Mutating a nanobody against Immunity protein 26

The target, Immunity protein 26 (possibly a single domain of it): MIDPADIRIGNYVWYYDYNMIEQAFQVEGIYNGYLYNTSLPQSKITLQKANPCILDLDLLRSFGFLAGDPAYQEDPDMYSLKYNRISSVHVKYSNHIFQPHTDSPIGLVPYGLPLVHVHQLQNWYHALTRDELEALY

The starting nanobody, numbered sequentially rather than by an antibody scheme: EVQLVESGGGLVQAGGSLGLSCSASGLTFSLYRMGWYRQAPGKQREFVARITPDGSTDYADTVKGRFTISRDNAKNTVYLQMNSLKPEDTAVYYCSSRRGFLPPYWGQGTLVTVSS

The two are predicted to dock like this:
């Protein structure tokens, strides 16, 4: 069950379409217990029928995150996304936990709470950068 | 062209076991989230199990502890081991594959019948 306070425009959720196939729904509007996306055949769904997207490496990579950046000690578990010419955001994936990291004088250090759902990743990115994550696939 | 082909379905008595497999072609299998769904006669399709590229698994509550999903990336194959089968497990079982937020690919299904 998605908490309405945690969802915003641009977030991805799962829903079951008319054929009971799980499909992505990117929120374009929120009103009176409904989520809206006018680009889909099912242009609105109730919030009750929306399921959170549990974050995994496939979904993280779909937003362009890549591991092993030489600038960050080539850590195979540290996933980074450049959002301007000089700045990146970072999430470490270890022990099935997605933990945001931030730059510090001693290197990348954990910061904030772990991310469990795609909408948490999206909201975290937006809070840090003022931009929106874009799915590559 | 992506193809998913299920096999292993059949008739089994309640309490028995059955293993399903799904062979994938036309895709880079190791990148895909694989899953099993089922549809009983007169019922809506329902989720059974899924396995991510990194091996994390998720199961429907109705099958937890009885069913195990696994994958063999070298053989481009996903498996569903079904133990302690019940008559309510009778359904056509469908293999699925998905990458990112794209729509999934589906197999044609394999029928599992569990007799009492």

Every structure and outcome here was predicted by computer, and none has been tested in an experiment.

Step 1. Mutating arginine 33 to tyrosine, in the nanobody's CDR1, put the design far behind the starting sequence in the prediction. Arg33 had formed salt bridges with the target's Asp56 and Asp58. With tyrosine there, the model could not settle on a reliable placement for the nanobody, so there were no new contacts to interpret. A neutral aromatic ring cannot balance acidic side chains, which suggested that the positive charge mattered. The starting design remained the incumbent, the best design so far.

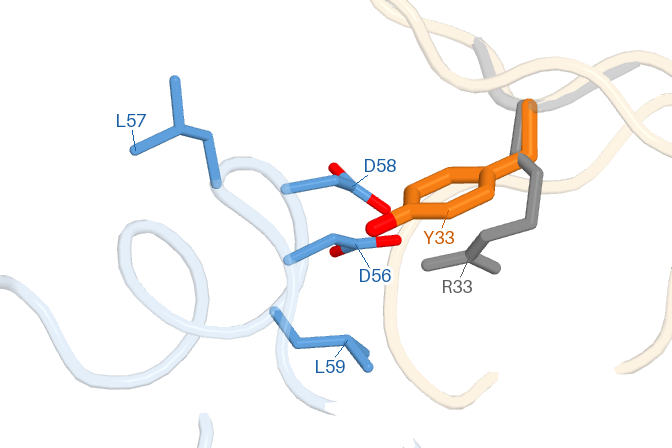
Arginine 33 to tyrosine, laid onto the earlier design's pose, with the old side chain in gray, the new one in orange and the target's Asp56, Leu57, Asp58 and Leu59 in blue. Here and below, any dashes link polar atoms that lie close in one sampled model; the text follows the consensus of the predictions, so the two can differ.

Step 2. Changing arginine 99 to isoleucine in CDR3 left predicted binding essentially unchanged. The arginine had rested against the target's Tyr137, and the isoleucine did the same. Arginine has a hydrocarbon stretch beneath its charged tip, and that may have been all this contact required. The mutation was not kept.

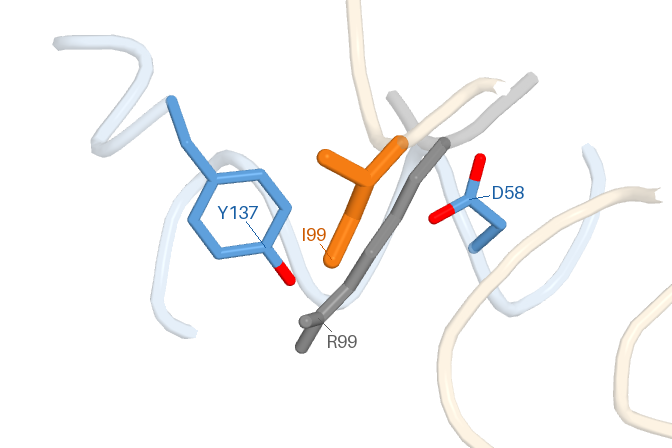
Arginine 99 to isoleucine, shown with the target's Asp58 and Tyr137.

Step 3. With glycine 100 mutated to valine, also in CDR3, the nanobody was much less likely to bind, by the model. Gly100 had made a hydrogen bond from its backbone to the target's Asp58, whereas the valine variant had no dependable docked position. Glycine lets a loop approach a surface closely and adopt backbone angles that other residues find costly. A branched side chain could have interfered with either, and the incumbent kept its glycine.

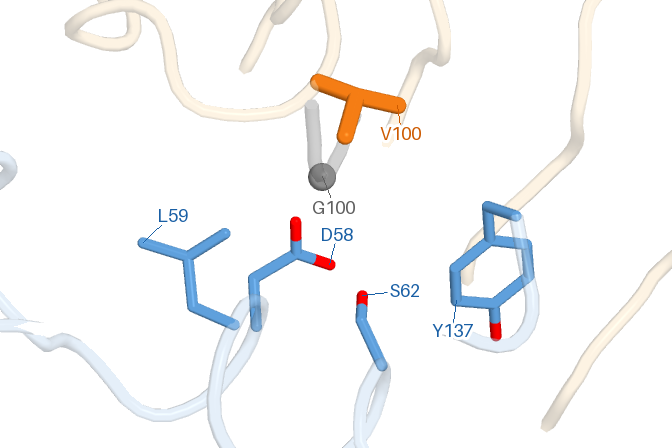
Glycine 100 to valine, shown with the target's Asp58, Leu59, Ser62 and Tyr137.

Step 4. Glycine 100 to threonine also came out behind the incumbent in the prediction, though by less. The nanobody docked differently, the backbone hydrogen bond to the target's Asp58 was gone, and Thr100 only grazed the target's Ala24 and Tyr137. Threonine is shaped much like valine but is polar, so the trouble seemed to lie in adding bulk here rather than in hydrophobicity alone. It was discarded.

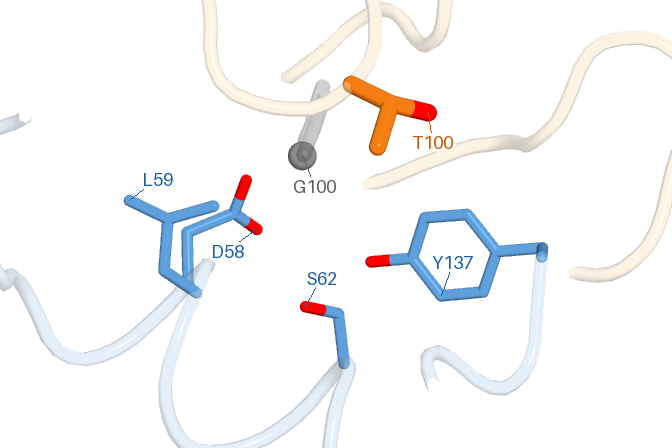
Glycine 100 to threonine, shown with the target's Asp58, Leu59, Ser62 and Tyr137.

Step 5. Predicted affinity was higher after mutating arginine 33 to lysine. Lys33 preserved the salt bridges to the target's Asp56 and Asp58 and also lay snugly against Asp58. Lysine carries the same charge as arginine on a smaller head group, which may have fitted this acidic pair more comfortably. The gain came even though the nanobody's Asp54 lost its hydrogen bond to the target's Tyr93. The Lys33 design became the incumbent.

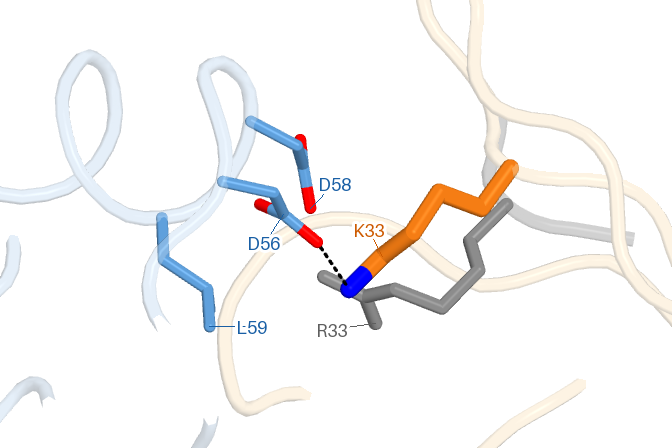
Arginine 33 to lysine, shown with the target's Asp56, Asp58 and Leu59.

Step 6. Proline 53 to isoleucine, in CDR2, improved predicted binding. In the incumbent, Pro53 had no consistent contact with the target, while Ile53 reached Leu57, Asp58 and Arg61 on a target helix. A hydrophobic side chain can sit against a leucine and against the carbon portions of charged residues alike. Nearby, the nanobody's Asp54 regained its hydrogen bond to the target's Tyr93 and leaned on that ring, and the nanobody's Ser56 formed a hydrogen bond with the target's His96. Removing the proline may therefore have helped the whole loop settle. Ile53 was carried forward alongside Lys33.

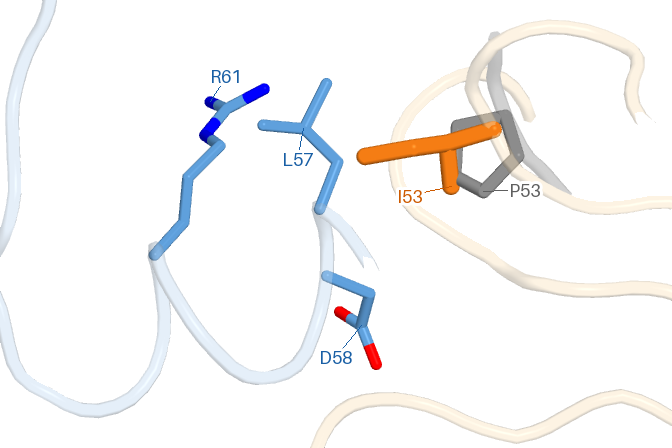
Proline 53 to isoleucine, shown with the target's Leu57, Asp58 and Arg61.

Step 7. Mutating the nanobody's serine 56 to leucine, further along CDR2, gave a design that was superior by the score. The serine's hydrogen bond to the target's His96 gave way to nonpolar contact between the leucine and that same residue. The nanobody's Asp54 also came to touch the target's Leu57. A hydrogen bond near solvent often earns little because water can supply the same thing, so covering the histidine ring was plausibly the better trade. The new incumbent carried Lys33, Ile53 and Leu56.

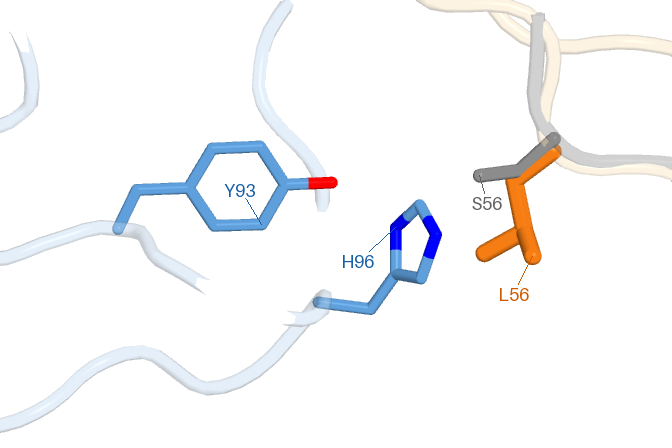
Serine 56 to leucine, shown with the target's Tyr93 and His96.

Step 8. Phenylalanine 101 to tryptophan, in CDR3, made no real difference to predicted affinity. Phe101 had filled a hydrophobic pocket lined by the target's Tyr12, Trp14, Ala24, Leu59, Phe63, Val118 and Ala135, with its backbone hydrogen-bonded to that of the target's Tyr137. Tryptophan retained all of this, reached the target's Cys53 and added a hydrogen bond to the target's Ser62. However, the nanobody's Pro104 lost touch with the target's Ile21. The pocket apparently had room for the larger ring, but the extra contacts brought no net benefit, and phenylalanine stayed.

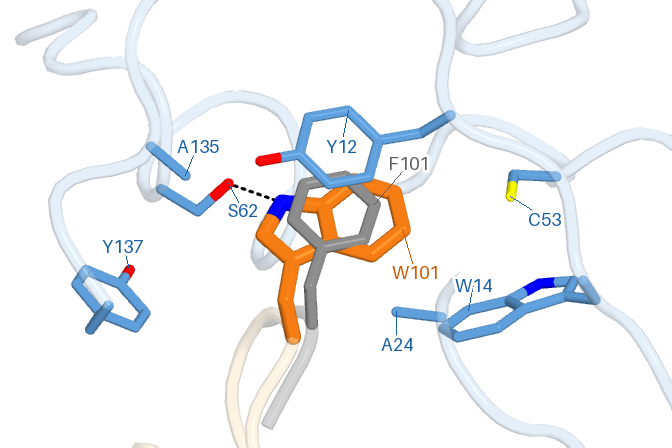
Phenylalanine 101 to tryptophan, shown with the target's Tyr12, Trp14, Ala24, Cys53, Ser62, Ala135 and Tyr137.

Step 9. Reverting lysine 33 to arginine reduced predicted binding. Lys33 had been nestled against the target's Asp56 and Asp58 and formed salt bridges with both, whereas arginine now held only the bridge to Asp56. Lysine had thus been preferred both before and after the CDR2 mutations, suggesting that the shape of the charged group counted as well as its charge. Lys33 was retained.

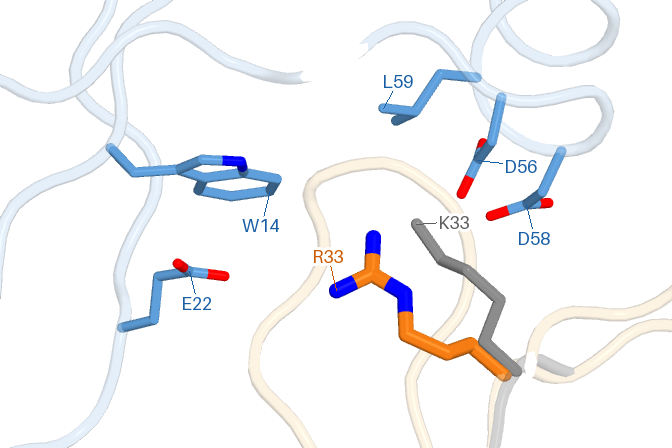
Lysine 33 to arginine, shown with the target's Trp14, Glu22, Asp56, Asp58 and Leu59.

Step 10. Arginine 99 to isoleucine, this time made in the current incumbent, again came out level in the prediction. Both side chains lay against the target's Tyr137, just as in step 2. The repeat supported the idea that this position offered a surface to the tyrosine and had little need of a charge. Arg99 stayed in place.

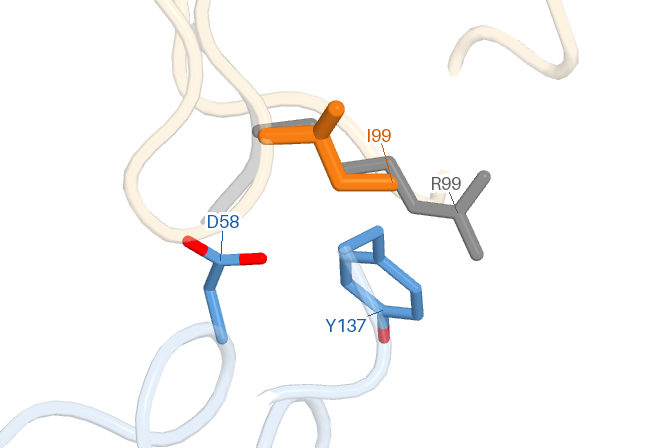
Arginine 99 to isoleucine in the later background, shown with the target's Asp58 and Tyr137.

Step 11. Predicted affinity was far lower when glycine 100 was mutated to lysine. In place of the arrangement in which the glycine backbone bonded to the target's Asp58, the model produced no trustworthy complex. A positive charge near an aspartate can look attractive, but hydrophobic, polar and charged replacements had now all fared worse here. The simplest reading was that the loop needed glycine's small size or backbone freedom, and the incumbent stood.

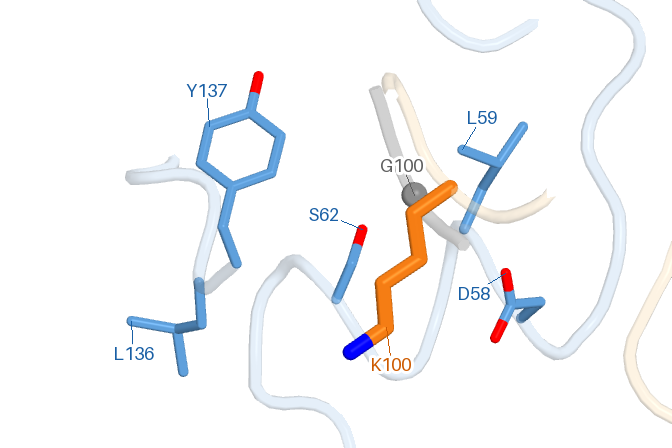
Glycine 100 to lysine, shown with the target's Asp58, Leu59, Ser62, Leu136 and Tyr137.

Step 12. Arginine 99 to proline was inferior to the incumbent by the score. Pro99 still touched the target's Tyr137, and the nanobody's Tyr32 joined it there. The losses were further along the loop, where the nanobody's Phe101 gave up its contact with the target's Trp14 and its backbone hydrogen bond to Tyr137. Since isoleucine had been tolerated, the missing charge was an unlikely cause. More probably, proline's rigid backbone distorted the stretch that delivered Phe101 to its pocket. The mutation was dropped.

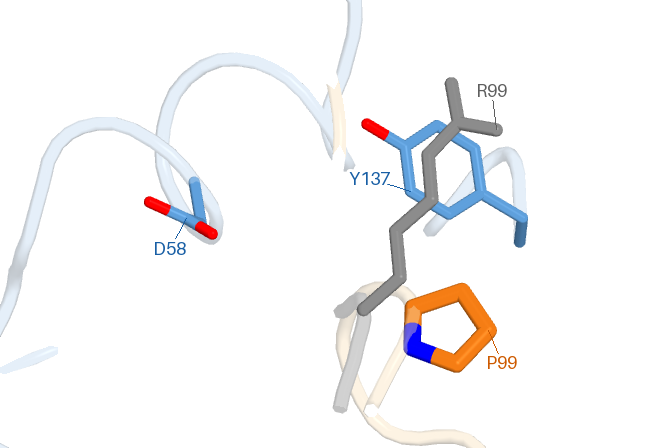
Arginine 99 to proline, shown with the target's Asp58 and Tyr137.

Step 13. After mutating arginine 98 to lysine in CDR3, the nanobody was about as likely to bind as before, by the model. Arg98 had lain against the target's Trp14 and engaged the target's Glu22 through both a salt bridge and a hydrogen bond to its backbone. Lys98 made no lasting contact. The nanobody's Phe101 also lost the target's Trp14, and its Pro104 lost the target's Ile21, while its framework residue Gln44 gained a hydrogen bond to the backbone of the target's Tyr18. These contacts did not explain why so much could be lost at no apparent cost. Arg98 was kept.

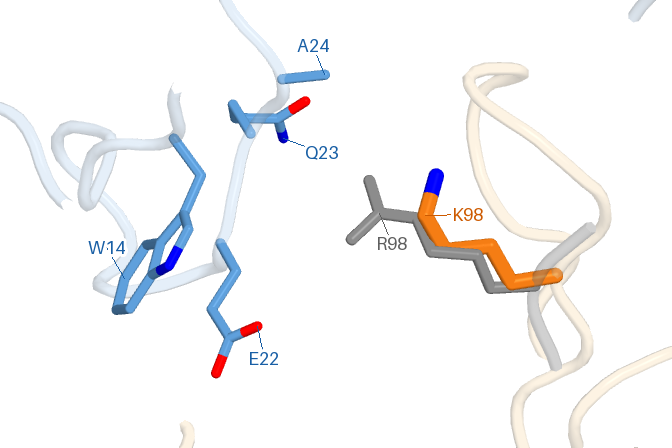
Arginine 98 to lysine, shown with the target's Trp14, Glu22, Gln23 and Ala24.

Step 14. Threonine 52 to lysine, in CDR2, left predicted binding where it was. Thr52 had only brushed the target's Asp56, while Lys52 pressed against it and formed a salt bridge. The nanobody's Gln44 again picked up a hydrogen bond to the backbone of the target's Tyr18, and its Asp54 slipped away from the target's Leu57. With the nanobody's Lys33 already paired to Asp56, another positive charge may have had little to add. The incumbent did not change.

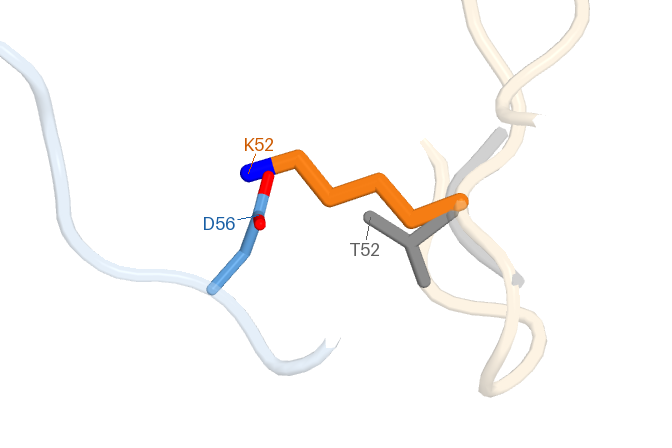
Threonine 52 to lysine, shown with the target's Asp56.

Step 15. Mutating aspartate 54 to serine in CDR2 lowered predicted affinity. Asp54 had hydrogen-bonded to the target's Tyr93 while fitting closely against both that residue and the target's Leu57. Serine managed the hydrogen bond but neither of the close contacts. The aspartate therefore seemed to contribute through its size and fit, although a role for its charge could not be excluded. It remained in the design.

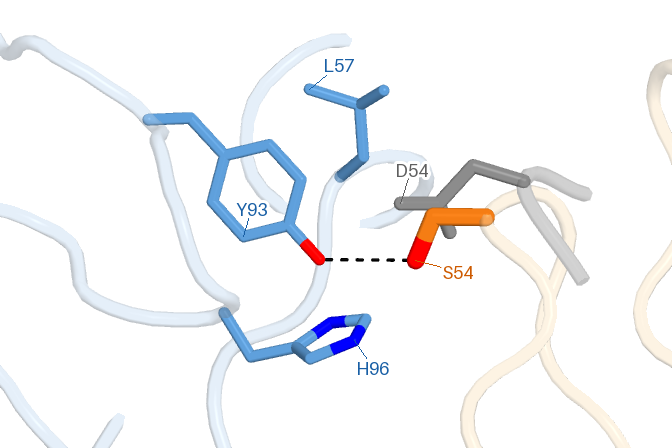
Aspartate 54 to serine, shown with the target's Leu57, Tyr93 and His96.

Step 16. Isoleucine 53 to glutamate came out far behind in the prediction. Ile53 had covered the target's Leu57, Asp58 and Arg61. Glu53 formed a salt bridge with Arg61, hydrogen-bonded to the backbone of Asp58 and still touched that residue, but this placed its negative charge close to the aspartate's own. Neither it nor the nanobody's Asp54 now reached the target's Leu57. Repulsion and the loss of nonpolar contact probably outweighed the new polar bonds, and Ile53 was retained.

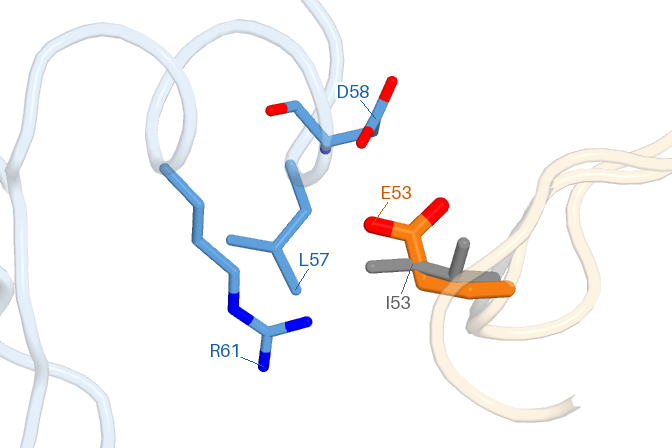
Isoleucine 53 to glutamate, shown with the target's Leu57, Asp58 and Arg61.

Step 17. Lysine 33 to tyrosine sharply reduced predicted binding. Tyr33 sat against the target's Asp56 and hydrogen-bonded to it, but the lysine's salt bridges were gone, as was this position's contact with the target's Asp58. Unlike in step 1, the model could place the nanobody, yet the lesson appeared the same: a neutral hydrogen bond was a poor substitute for a positive charge facing these aspartates. The incumbent held.

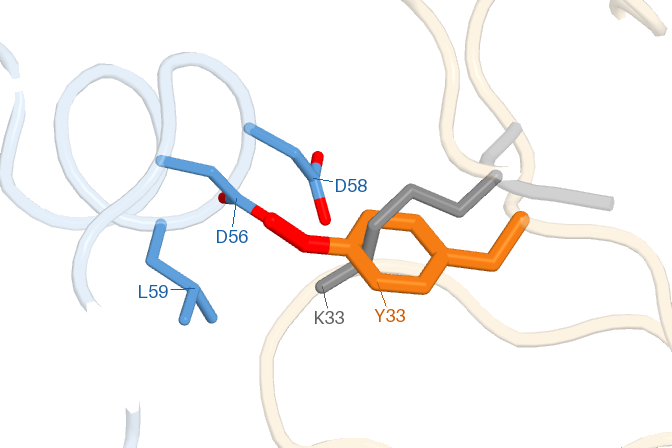
Lysine 33 to tyrosine, shown with the target's Asp56, Asp58 and Leu59.

The best design overall was the one from step 7, combining arginine 33 to lysine, proline 53 to isoleucine and serine 56 to leucine. It came out far ahead of the starting nanobody in the prediction, and its interface was modelled with confidence.

The final sequence: EVQLVESGGGLVQAGGSLGLSCSASGLTFSLYKMGWYRQAPGKQREFVARITIDGLTDYADTVKGRFTISRDNAKNTVYLQMNSLKPEDTAVYYCSSRRGFLPPYWGQGTLVTVSS

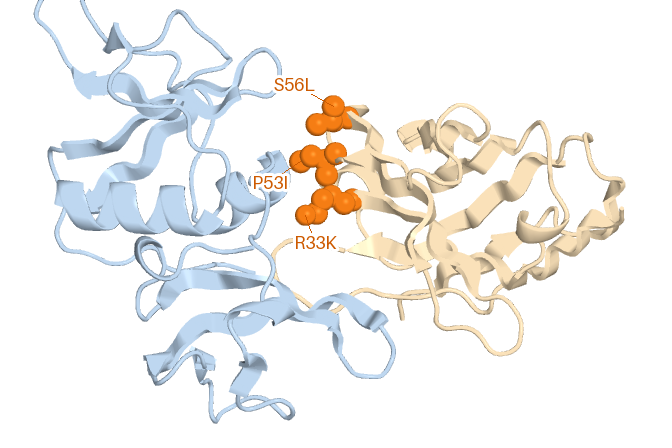
The whole final complex, with the target in pale blue, the nanobody in pale orange and the side chains that differ from the start as orange spheres.

Against this target, the predictions favor a positive charge at nanobody position 33, preferably lysine, facing the target's Asp56 and Asp58. In CDR2, they favor a hydrophobic residue such as isoleucine at 53 over the target's Leu57, Asp58 and Arg61, aspartate over serine at 54 beside the target's Tyr93, and leucine at 56 against the target's His96.

In CDR3, the modelled interface centers on glycine at 100, with its backbone bonded to the target's Asp58, and a large aromatic at 101 in the pocket around the target's Trp14, Leu59 and Phe63. Phenylalanine and tryptophan served about equally there. The nanobody's positions 52, 98 and 99 each accepted a substitution without predicted gain or loss. Its Gln44, Leu102, Pro104 and Trp106 also touched the target but were never mutated, so their preferences remain unknown.

The predictions argue against tyrosine at nanobody position 33, added bulk at 100, proline at 99, and a negative charge at 53 beside the target's Asp58, even when it offers a salt bridge to the target's Arg61.